User: The target is a serine protease from Coriobacteriia.

Target sequence: MYEPSRVLASFYVAGFQFGEGALVLGDLTVGARLEMVLEPDNPHDPSAIALRFAGKRIGYIPAEHNELFATMLYYGHADALECIIQQVSPERSPWHQVRAAVYIADARSVQQ

Starting nanobody sequence: AVQLQASGGGFVQPGGSLRLSCAASGFTFSLSVMGWFRQAPGKEREFVSAINGDGDTTYYADSVKGRFTISRDNSKNTVYLQMNSLRAEDTATYYCAAQDEAYRLSPEPNYWGQGTQVTVSS

Structure prediction before any mutation:
């Protein structure tokens, strides 16, 4: 029986090292959901997707992963995607303290 | 052109101190994350310390906490690493690295310096 993985991308959260997420690092836990928010006015990437925890931006989906998700979010398919923390490593460099993944949501259970 | 020029390395006895400097040009320094990495012969490059643009958030590898202090002077486009209580295992080439604001969505530092050698030996 084949069951494909729901993981669409896995990555270290980009931009975490700029310090915006440092105040909440102790509150981040594996399995916690991150809110994905488009930043179409981002001066560096029109496909930028900010990641927020408890309303605070902690970083971004890396640019090399973001185009498909940005398109899906732009056209209203946010419910198809979940961004979940996979790893929190306070002892590592700030480039590697938080790892997350975007999953395709399992909509089969809600189509009744 | 971006330049990161690290200096201040040298030979020092165990328990001694050194101060590294990294002068930067070619990007908006005050908006960048600056970092120090090191690589000993035969080993992978490892993270040492980092500091955000305003200097109010600092990061340290566990092996250097309490002994090393990172700081920056945005008026001089320079980041520093004060290294105290040096040990033989601190012997390495120390590299300055930067992540410019324009690369905020990159998972890696985007600029690297040539490095400065630190040797801790009796």
């Amino acid at each position: 029986m084949y069951e494909p993985s729901r993981v669409l991308a896995s990555f270290y959260v980009a931009g975490f090292q700029f310090g915006e997420g440092a105040l909440v690092l102790g509150d981040l836990t594996v399995g916690a959901r991150l809110e994905m928010v488009l930043e179409p006015d981002n001066p560096h990437d029109p496909s930028a997707i900010a990641l927020r925890f408890a309303g605070k931006r902690i970083g971004y989906i890396p640019a090399e992963h973001n185009e498909l998700f940005a398109t899906m979010l732009y056209y209203g398919h946010a419910d198809a995607l979940e961004c979940i923390i996979q790893q929190v490593s306070p002892e590592r460099s700030p480039w590697h303290q938080v790892r997350a993944a975007v999953y395709i949501a399992d909509a089969r259970s809600v189509q009744q | 052109a971006v330049q990161l020029q690290a200096s201040g390395g040298g030979f020092v006895q165990p328990g001694g101190s050194l101060r590294l400097s990294c002068a930067a040009s070619g990007f908006t320094f005050s908006l960048s994350v600056m970092g120090w990495f090191r690589q000993a012969p035969g080993k992978e490059r490892e993270f040492v310390s980092a500091i955000n643009g305003d200097g109010d958030t600092t990061y340290y590898a566990d092996s250097v906490k309490g002994r090393f202090t990172i700081s920056r002077d945005n008026s001089k486009n320079t980041v520093y690493l004060q290294m105290n209580s040096l040990r033989a295992e601190d012997t390495a080439t120390y590299y300055c690295a930067a992540q410019d604001e324009a690369y905020r969505l990159s998972p890696e530092p985007n600029y690297w310096g040539q490095g400065t050698q630190v040797t801790v030996s009796s």

All structures and binding effects discussed here are computed rather than measured.

What does S32R/E101N do to the nanobody?

Advisor: S32R/E101N is predicted to diminish binding sharply. In the starting binder, S32 in CDR1 grazes target F18, while E101 in CDR3 lies against target H44 and forms a backbone hydrogen bond to it. The mutant cannot be placed reliably on the target, so its new contacts are unknown.

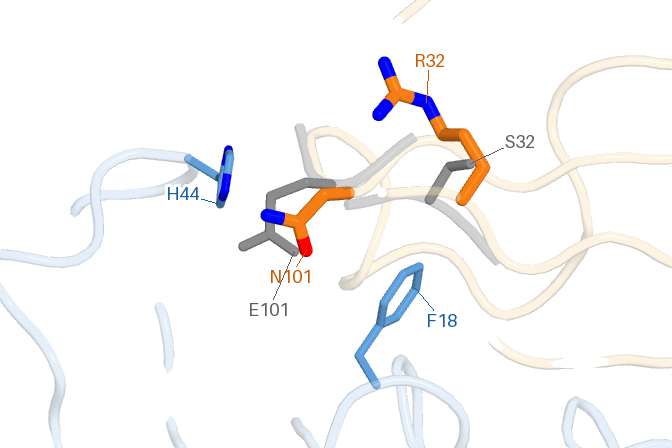
S32R/E101N near target F18 and H44, with old side chains in gray, new ones in orange and target residues in blue. Here and below, any dashes link polar atoms that lie close in one sampled model; the description keeps to bonds found in a majority of the models.

User: How about V33F/L105Y/P107T?

Advisor: It ranks worse than the start. Binder F33 adds target P94 to valine's contacts, Y105 trades packing on target A63 for a hydrogen bond to N42, and T107 settles against target Y12, A14 and P62. Binder E101 loses its backbone bond to target H44. These mixed effects single out no cause.

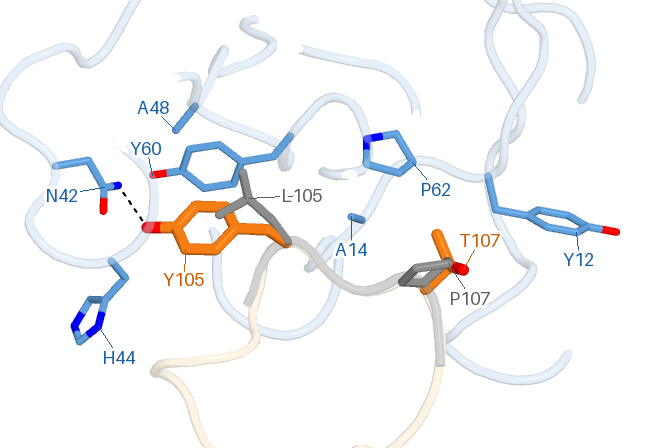
L105Y/P107T among target Y12, A14, N42, Y60 and P62.

User: And A50D/A102I/L105F?

Advisor: The calculation strongly disfavors it, and no dependable binding position emerges. Originally, binder A50 rests on target W95, A102 brushes target H44, and L105 nestles among target D45, A48, Y60 and A63. Burying a charge against tryptophan could be costly, as could crowding the leucine's site.

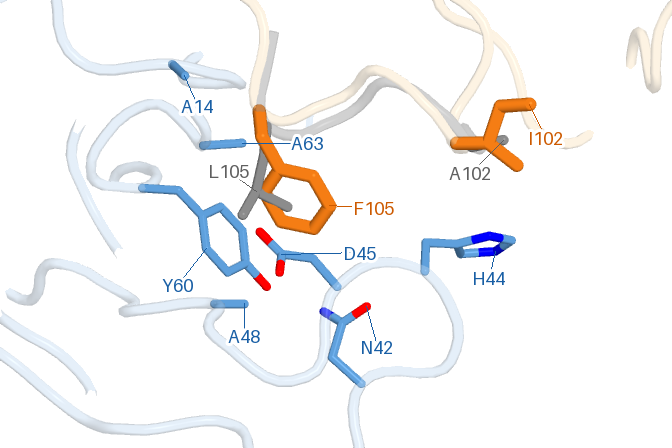
A102I/L105F with target H44, D45, Y60 and A63.

User: What happens with Q99V/R104I?

Advisor: A large predicted loss. Binder V99 still touches target Q17, F18 and W95, but cannot make glutamine's hydrogen bonds to Q17 and W95. Binder I104 keeps the backbone bond to target G15 and packing on F18 and Y60, but gives up the salt bridge to E20. Since packing survives, the missing polar interactions are the likely cost.

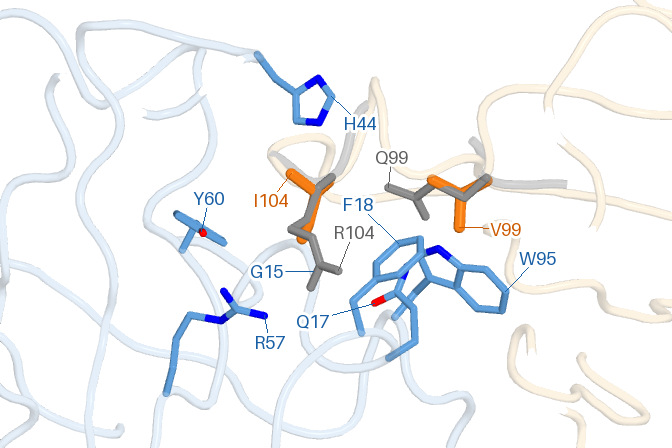
Q99V/R104I with target G15, Q17, F18, Y60 and W95.

User: What about V33Y/Q99L/D100I/S106E?

Advisor: This mutant ranks far worse, with no trustworthy model of the complex. Binder D100 and S106 only skim the target, whereas V33 and Q99 both meet target Q17, F18 and W95. Tyrosine may overfill that shared space, and leucine lacks glutamine's hydrogen-bonding amide.

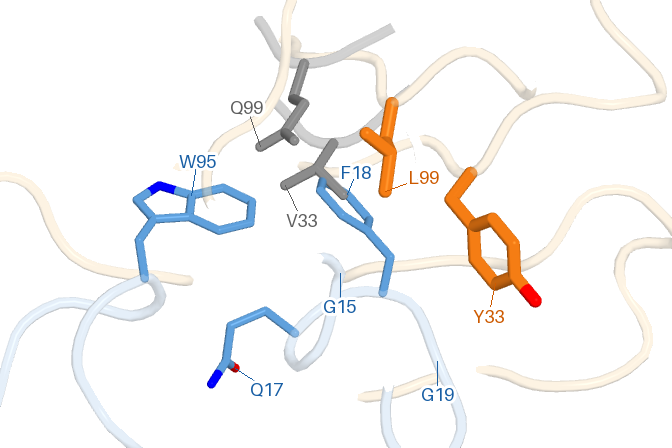
V33Y/Q99L beside target Q17, F18 and W95.

User: How does A102R/P107T fare?

Advisor: It is predicted to boost binding and becomes the best design so far. Binder R102, like the alanine, hardly reaches target H44. T107 packs against target Y12, A14 and P62, which proline only grazed. Binder Y59 gains a hydrogen bond to the target's Q17 backbone, E101 loses its backbone bond to target H44, and R104 is no longer near the like charge of target R57. Closer packing may help, though P107T also appeared in a losing mutant.

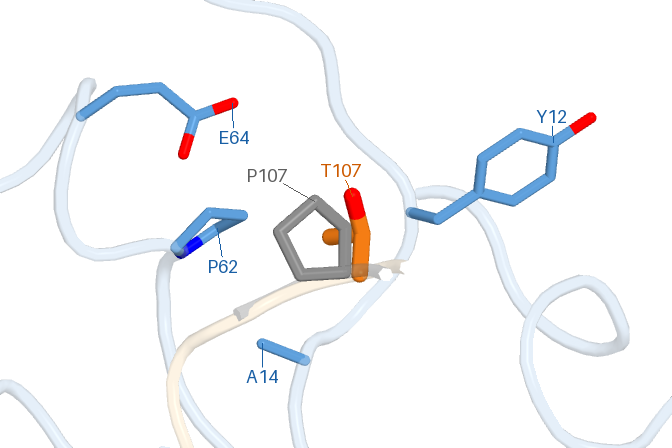
P107T beside target Y12, A14 and P62.

User: On that background, what does V33E/L105M do?

Advisor: It is predicted to be highly deleterious, leaving the binding position uncertain. Glutamate would bring a charge to where binder V33 meets target F18 and W95, and flexible methionine may fit less snugly than leucine against target Y60. Either could contribute.

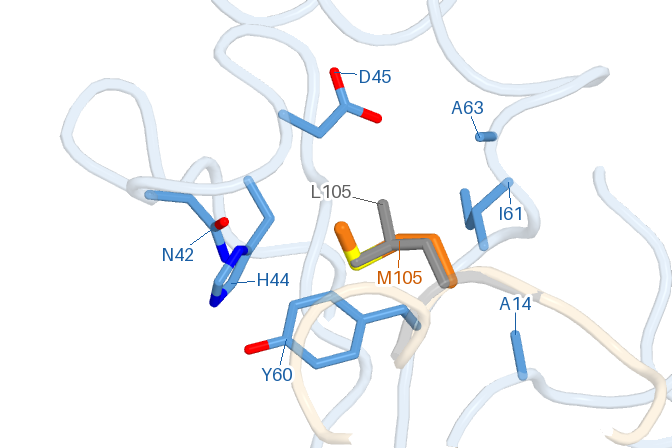
L105M near target D45, Y60 and A63.

User: And L105W/S106L/E108L?

Advisor: It ranks far below the best design so far. Binder W105 reaches target H44 but loses leucine's packing on A48 and Y60 and the backbone bond to A63, suggesting the ring is too large to seat properly. The new leucines make only glancing contact, and binder T107 lets go of target Y12.

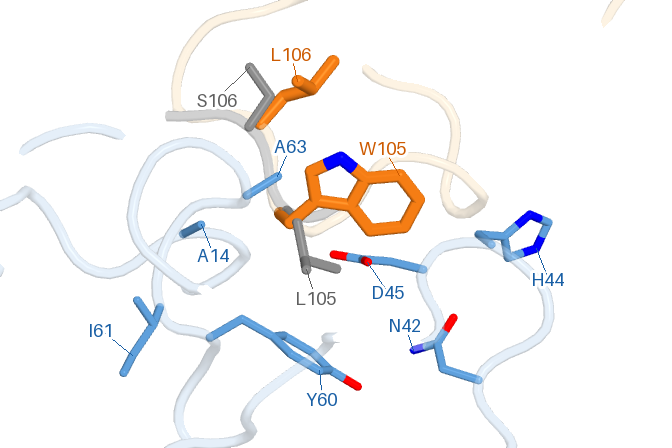
L105W/S106L with target A14, H44, D45, Y60 and A63.

User: What comes of R104N/S106K?

Advisor: It is predicted to be neutral and is not carried forward. Binder N104 retains the backbone bond to target G15 and contact with F18, but loses Y60, while K106 stays peripheral. Binder A50 and R102 gain packing on target P94 and H44, respectively, as Y59 loses its bond to target Q17. Arginine appears dispensable at 104.

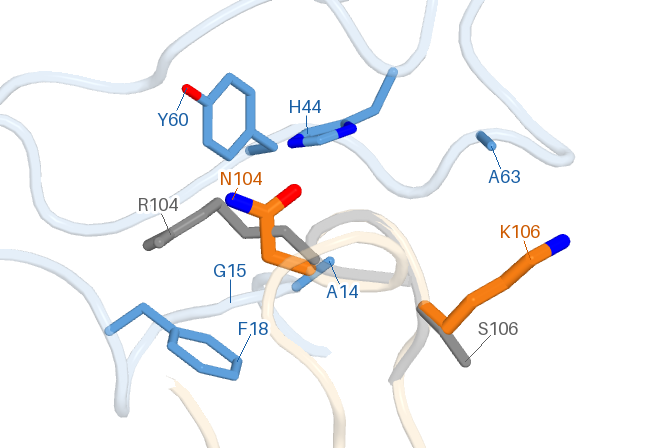
R104N/S106K near target A14, G15, F18 and Y60.

User: How about V33I/Y59Q/S106L?

Advisor: It is heavily disfavored. Binder I33 keeps valine's partners and L106 remains marginal. Q59 still touches target P94 but hydrogen-bonds to Q97 in place of the Q17 backbone, and binder R104 shifts from target Y60 to H44. Losing the aromatic ring beside the proline may matter, but the contacts do not clearly explain so large a drop.

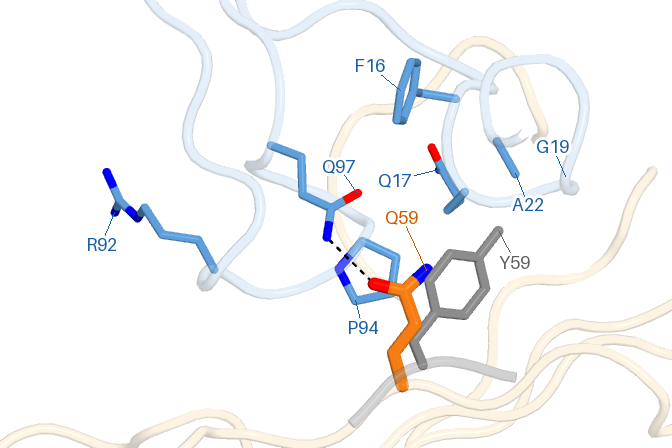
Y59Q with target Q17, P94 and Q97.

User: What does D100S/Y103N/R104Q do?

Advisor: It gives a predicted gain, and all three changes are kept. Binder Q104 preserves arginine's backbone bond to target G15 and packing on F18 and Y60. Position 100 still just brushes target F18, and 103 has no stable contact before or after. Binder A50 and R102 gain packing and Y59 loses its bond, but the neutral mutant showed that too. Glutamine may suit the site by reaching target Y60 without bringing a positive charge near R57, though its effect is not isolated.

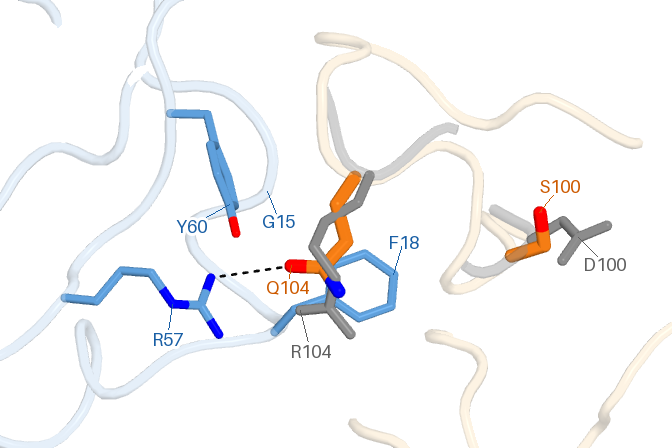
D100S/R104Q with target G15, F18, R57 and Y60.

User: And V33Y/Q99Y/E101W/P109R?

Advisor: Predicted binding falls steeply, and no reliable arrangement is found. Binder V33, Q99 and P109 all contact target W95, while E101 hydrogen-bonds to target H44. Much larger side chains probably crowd the tryptophan and disrupt the hydrogen bonds.

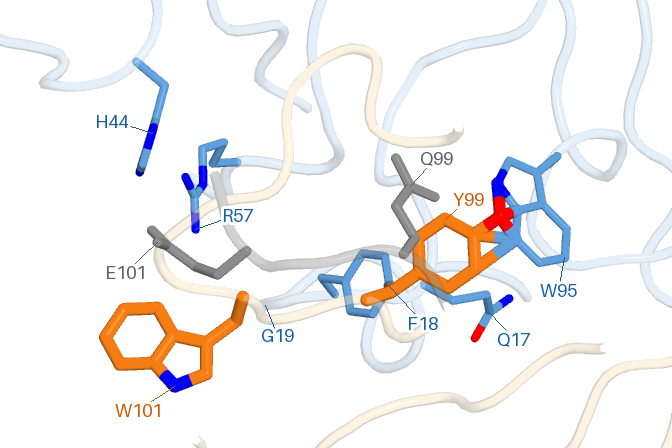
Q99Y/E101W near target Q17, F18, H44 and W95.

User: What about V33N/T57L/Y59V/E101T?

Advisor: It ranks far worse, and its contacts cannot be assigned. Binder T57 only grazes target A22, so likelier causes are a polar residue at 33 against target F18 and W95, removal of the Y59 ring from target P94 and Q97, or loss of E101's bond to target H44.

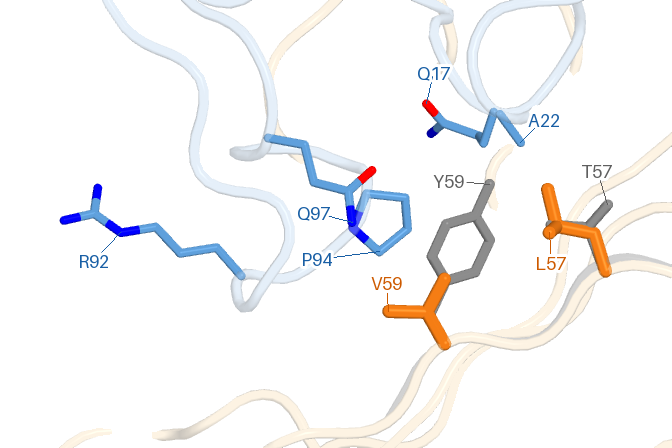
T57L/Y59V, overlaid on the earlier design's pose, with target A22, P94 and Q97.

User: How does A50R/Y59V fare?

Advisor: A large predicted loss. Binder R50 retains alanine's contacts with target P94 and W95, while V59 keeps target P94 but loses Q97. New hydrogen bonds from binder S106 to target G15 and binder E108 to target H96 do not compensate. A long, charged side chain may fit poorly at 50, although Y59V could also be responsible.

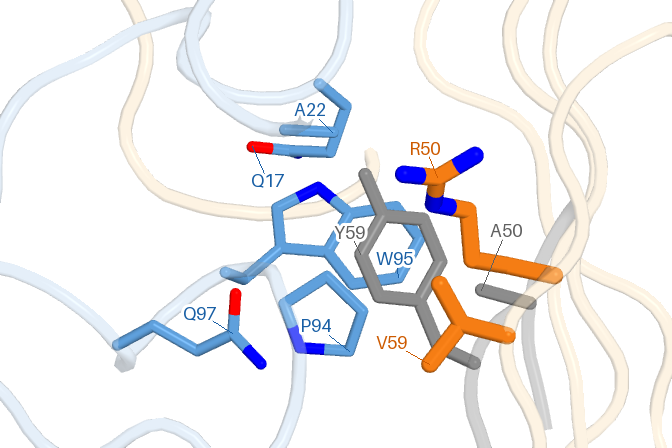
A50R/Y59V beside target P94, W95 and Q97.

User: And E101H/T107F?

Advisor: The calculation strongly disfavors the pair. Binder H101 touches target F18 instead of hydrogen-bonding to H44. Binder F107 leaves the target's Y12, A14 and P62 patch for E64, which suggests that the patch cannot accommodate phenylalanine.

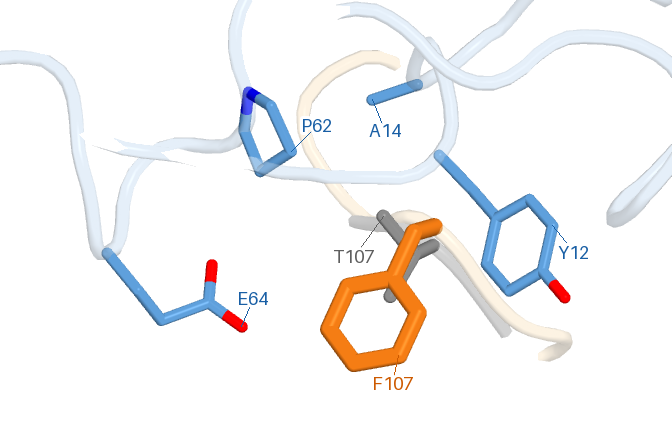
T107F with target Y12, A14, P62 and E64.

User: What happens with V33T/D54S/S100D/T107P?

Advisor: It ranks better and becomes the best design so far, with 100 and 107 back to their starting residues. Binder T33, similar in shape to valine, keeps target Q17 and W95 but drops F18. P107 holds target A14 and P62 without Y12. Position 54 still has no stable contact, 100 still skims target F18, and binder E101 loses its bond to target H44. These contacts do not explain the gain.

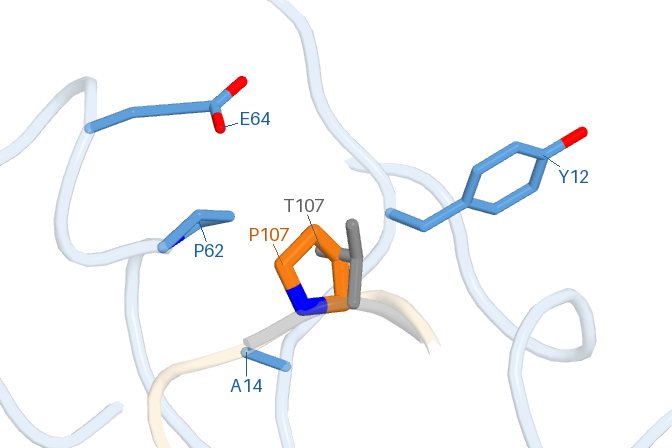
T107P beside target Y12, A14 and P62.

User: What does Y59S/L105F/P107Y do?

Advisor: It is predicted to diminish binding greatly. Binder S59 scarcely reaches target P94, where tyrosine packed, and framework F47 loses target W95. Binder F105 keeps leucine's contacts and adds target H44, while Y107 exchanges target A14 for Y12 and a backbone bond to H96. A looser hold on target P94 and W95 may outweigh these additions.

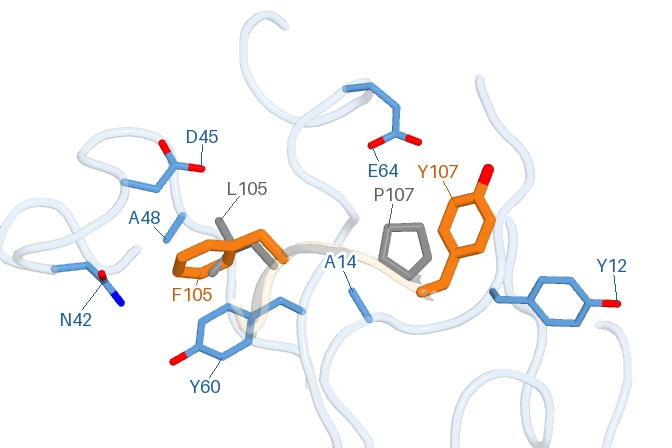
L105F/P107Y among target Y12, A14, D45, A48 and Y60.

User: How about A50W/D100L/S106F?

Advisor: It ranks much worse. Binder W50 adds target Q17 to alanine's contacts, but T33 shifts from target W95 to F18, and P107 loses target A14 and P62. Binder positions 100 and 106 remain on the fringe. The bulky tryptophan plausibly disturbs the surrounding fit.

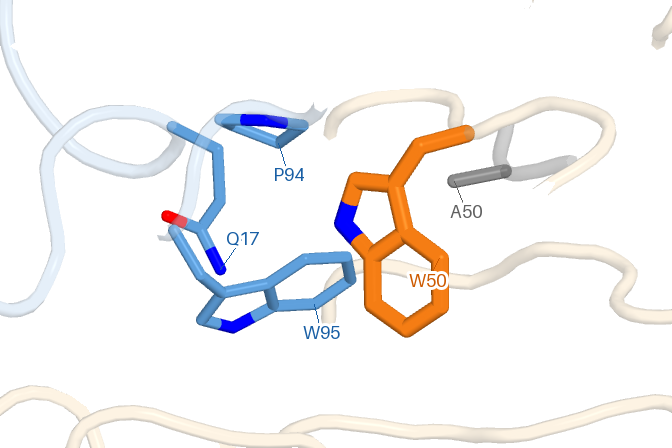
A50W with target Q17, P94 and W95.

User: And L31D/L105N/S106G?

Advisor: This mutant is predicted to be strongly deleterious. Binder N105 keeps the backbone bond to target A63 and hydrogen-bonds to D45, but loses leucine's packing on D45 and A48. Binder positions 31 and 106 still touch only lightly, and P107 loses target A14. A polar bond may be a poor substitute for nonpolar packing here, and glycine may loosen the loop.

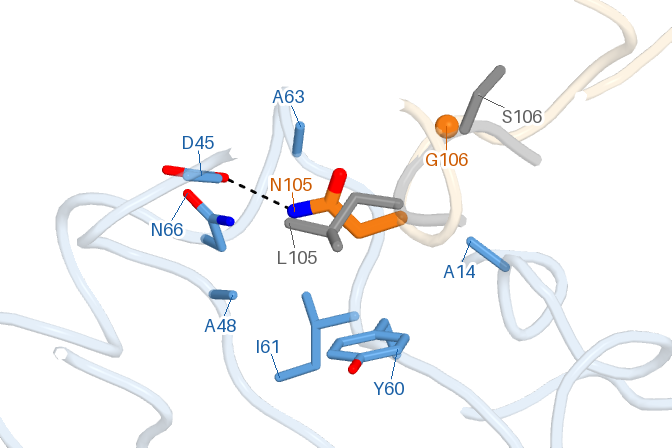
L105N/S106G near target A14, D45, A48, Y60 and A63.

User: Which design is best overall?

Advisor: The one carrying V33T/D54S/A102R/Y103N/R104Q, which ranks far better than the start. Its interface is confidently predicted and includes a hydrogen bond from binder Q104 to target R57, where the starting arginine faced a like charge.

Final sequence: AVQLQASGGGFVQPGGSLRLSCAASGFTFSLSTMGWFRQAPGKEREFVSAINGSGDTTYYADSVKGRFTISRDNSKNTVYLQMNSLRAEDTATYYCAAQDERNQLSPEPNYWGQGTQVTVSS

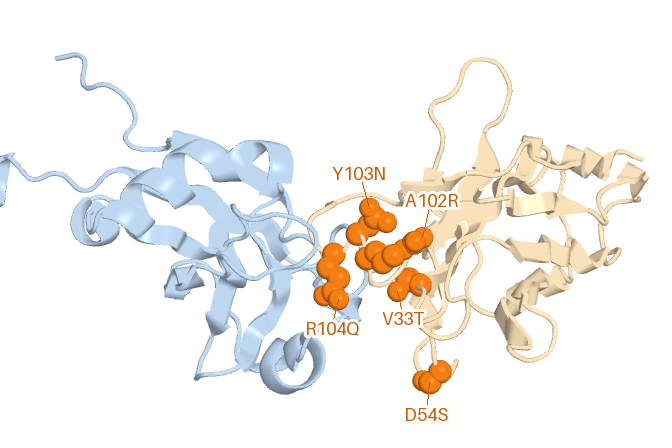
The whole final complex, with the target in pale blue, the binder in pale orange and side chains that differ from the start as orange spheres.

User: What does this target want from a binder?

Advisor: The predictions favor a close enclosure of target W95 by binder residues 33, F37, F47, A50, Q99 and P109. That means small side chains at 33 and 50 (threonine or valine, and alanine), glutamine at 99 to hydrogen-bond with target Q17 and W95, and tyrosine at 59 against target P94.

In CDR3, binder 104 and 105 make backbone bonds to target G15 and A63. The favored design has glutamine at 104, leucine at 105 against target A48 and Y60, and arginine at 102 on target H44. Compact proline or threonine suits binder 107 beside target A14 and P62.

The predictions disfavor mutants with bulky or charged residues at 33 or 50, aromatics at 107, or replacements of Y59, Q99, E101 or L105, even when new contacts appear. Every mutant combines changes, so these preferences for individual positions remain inferences.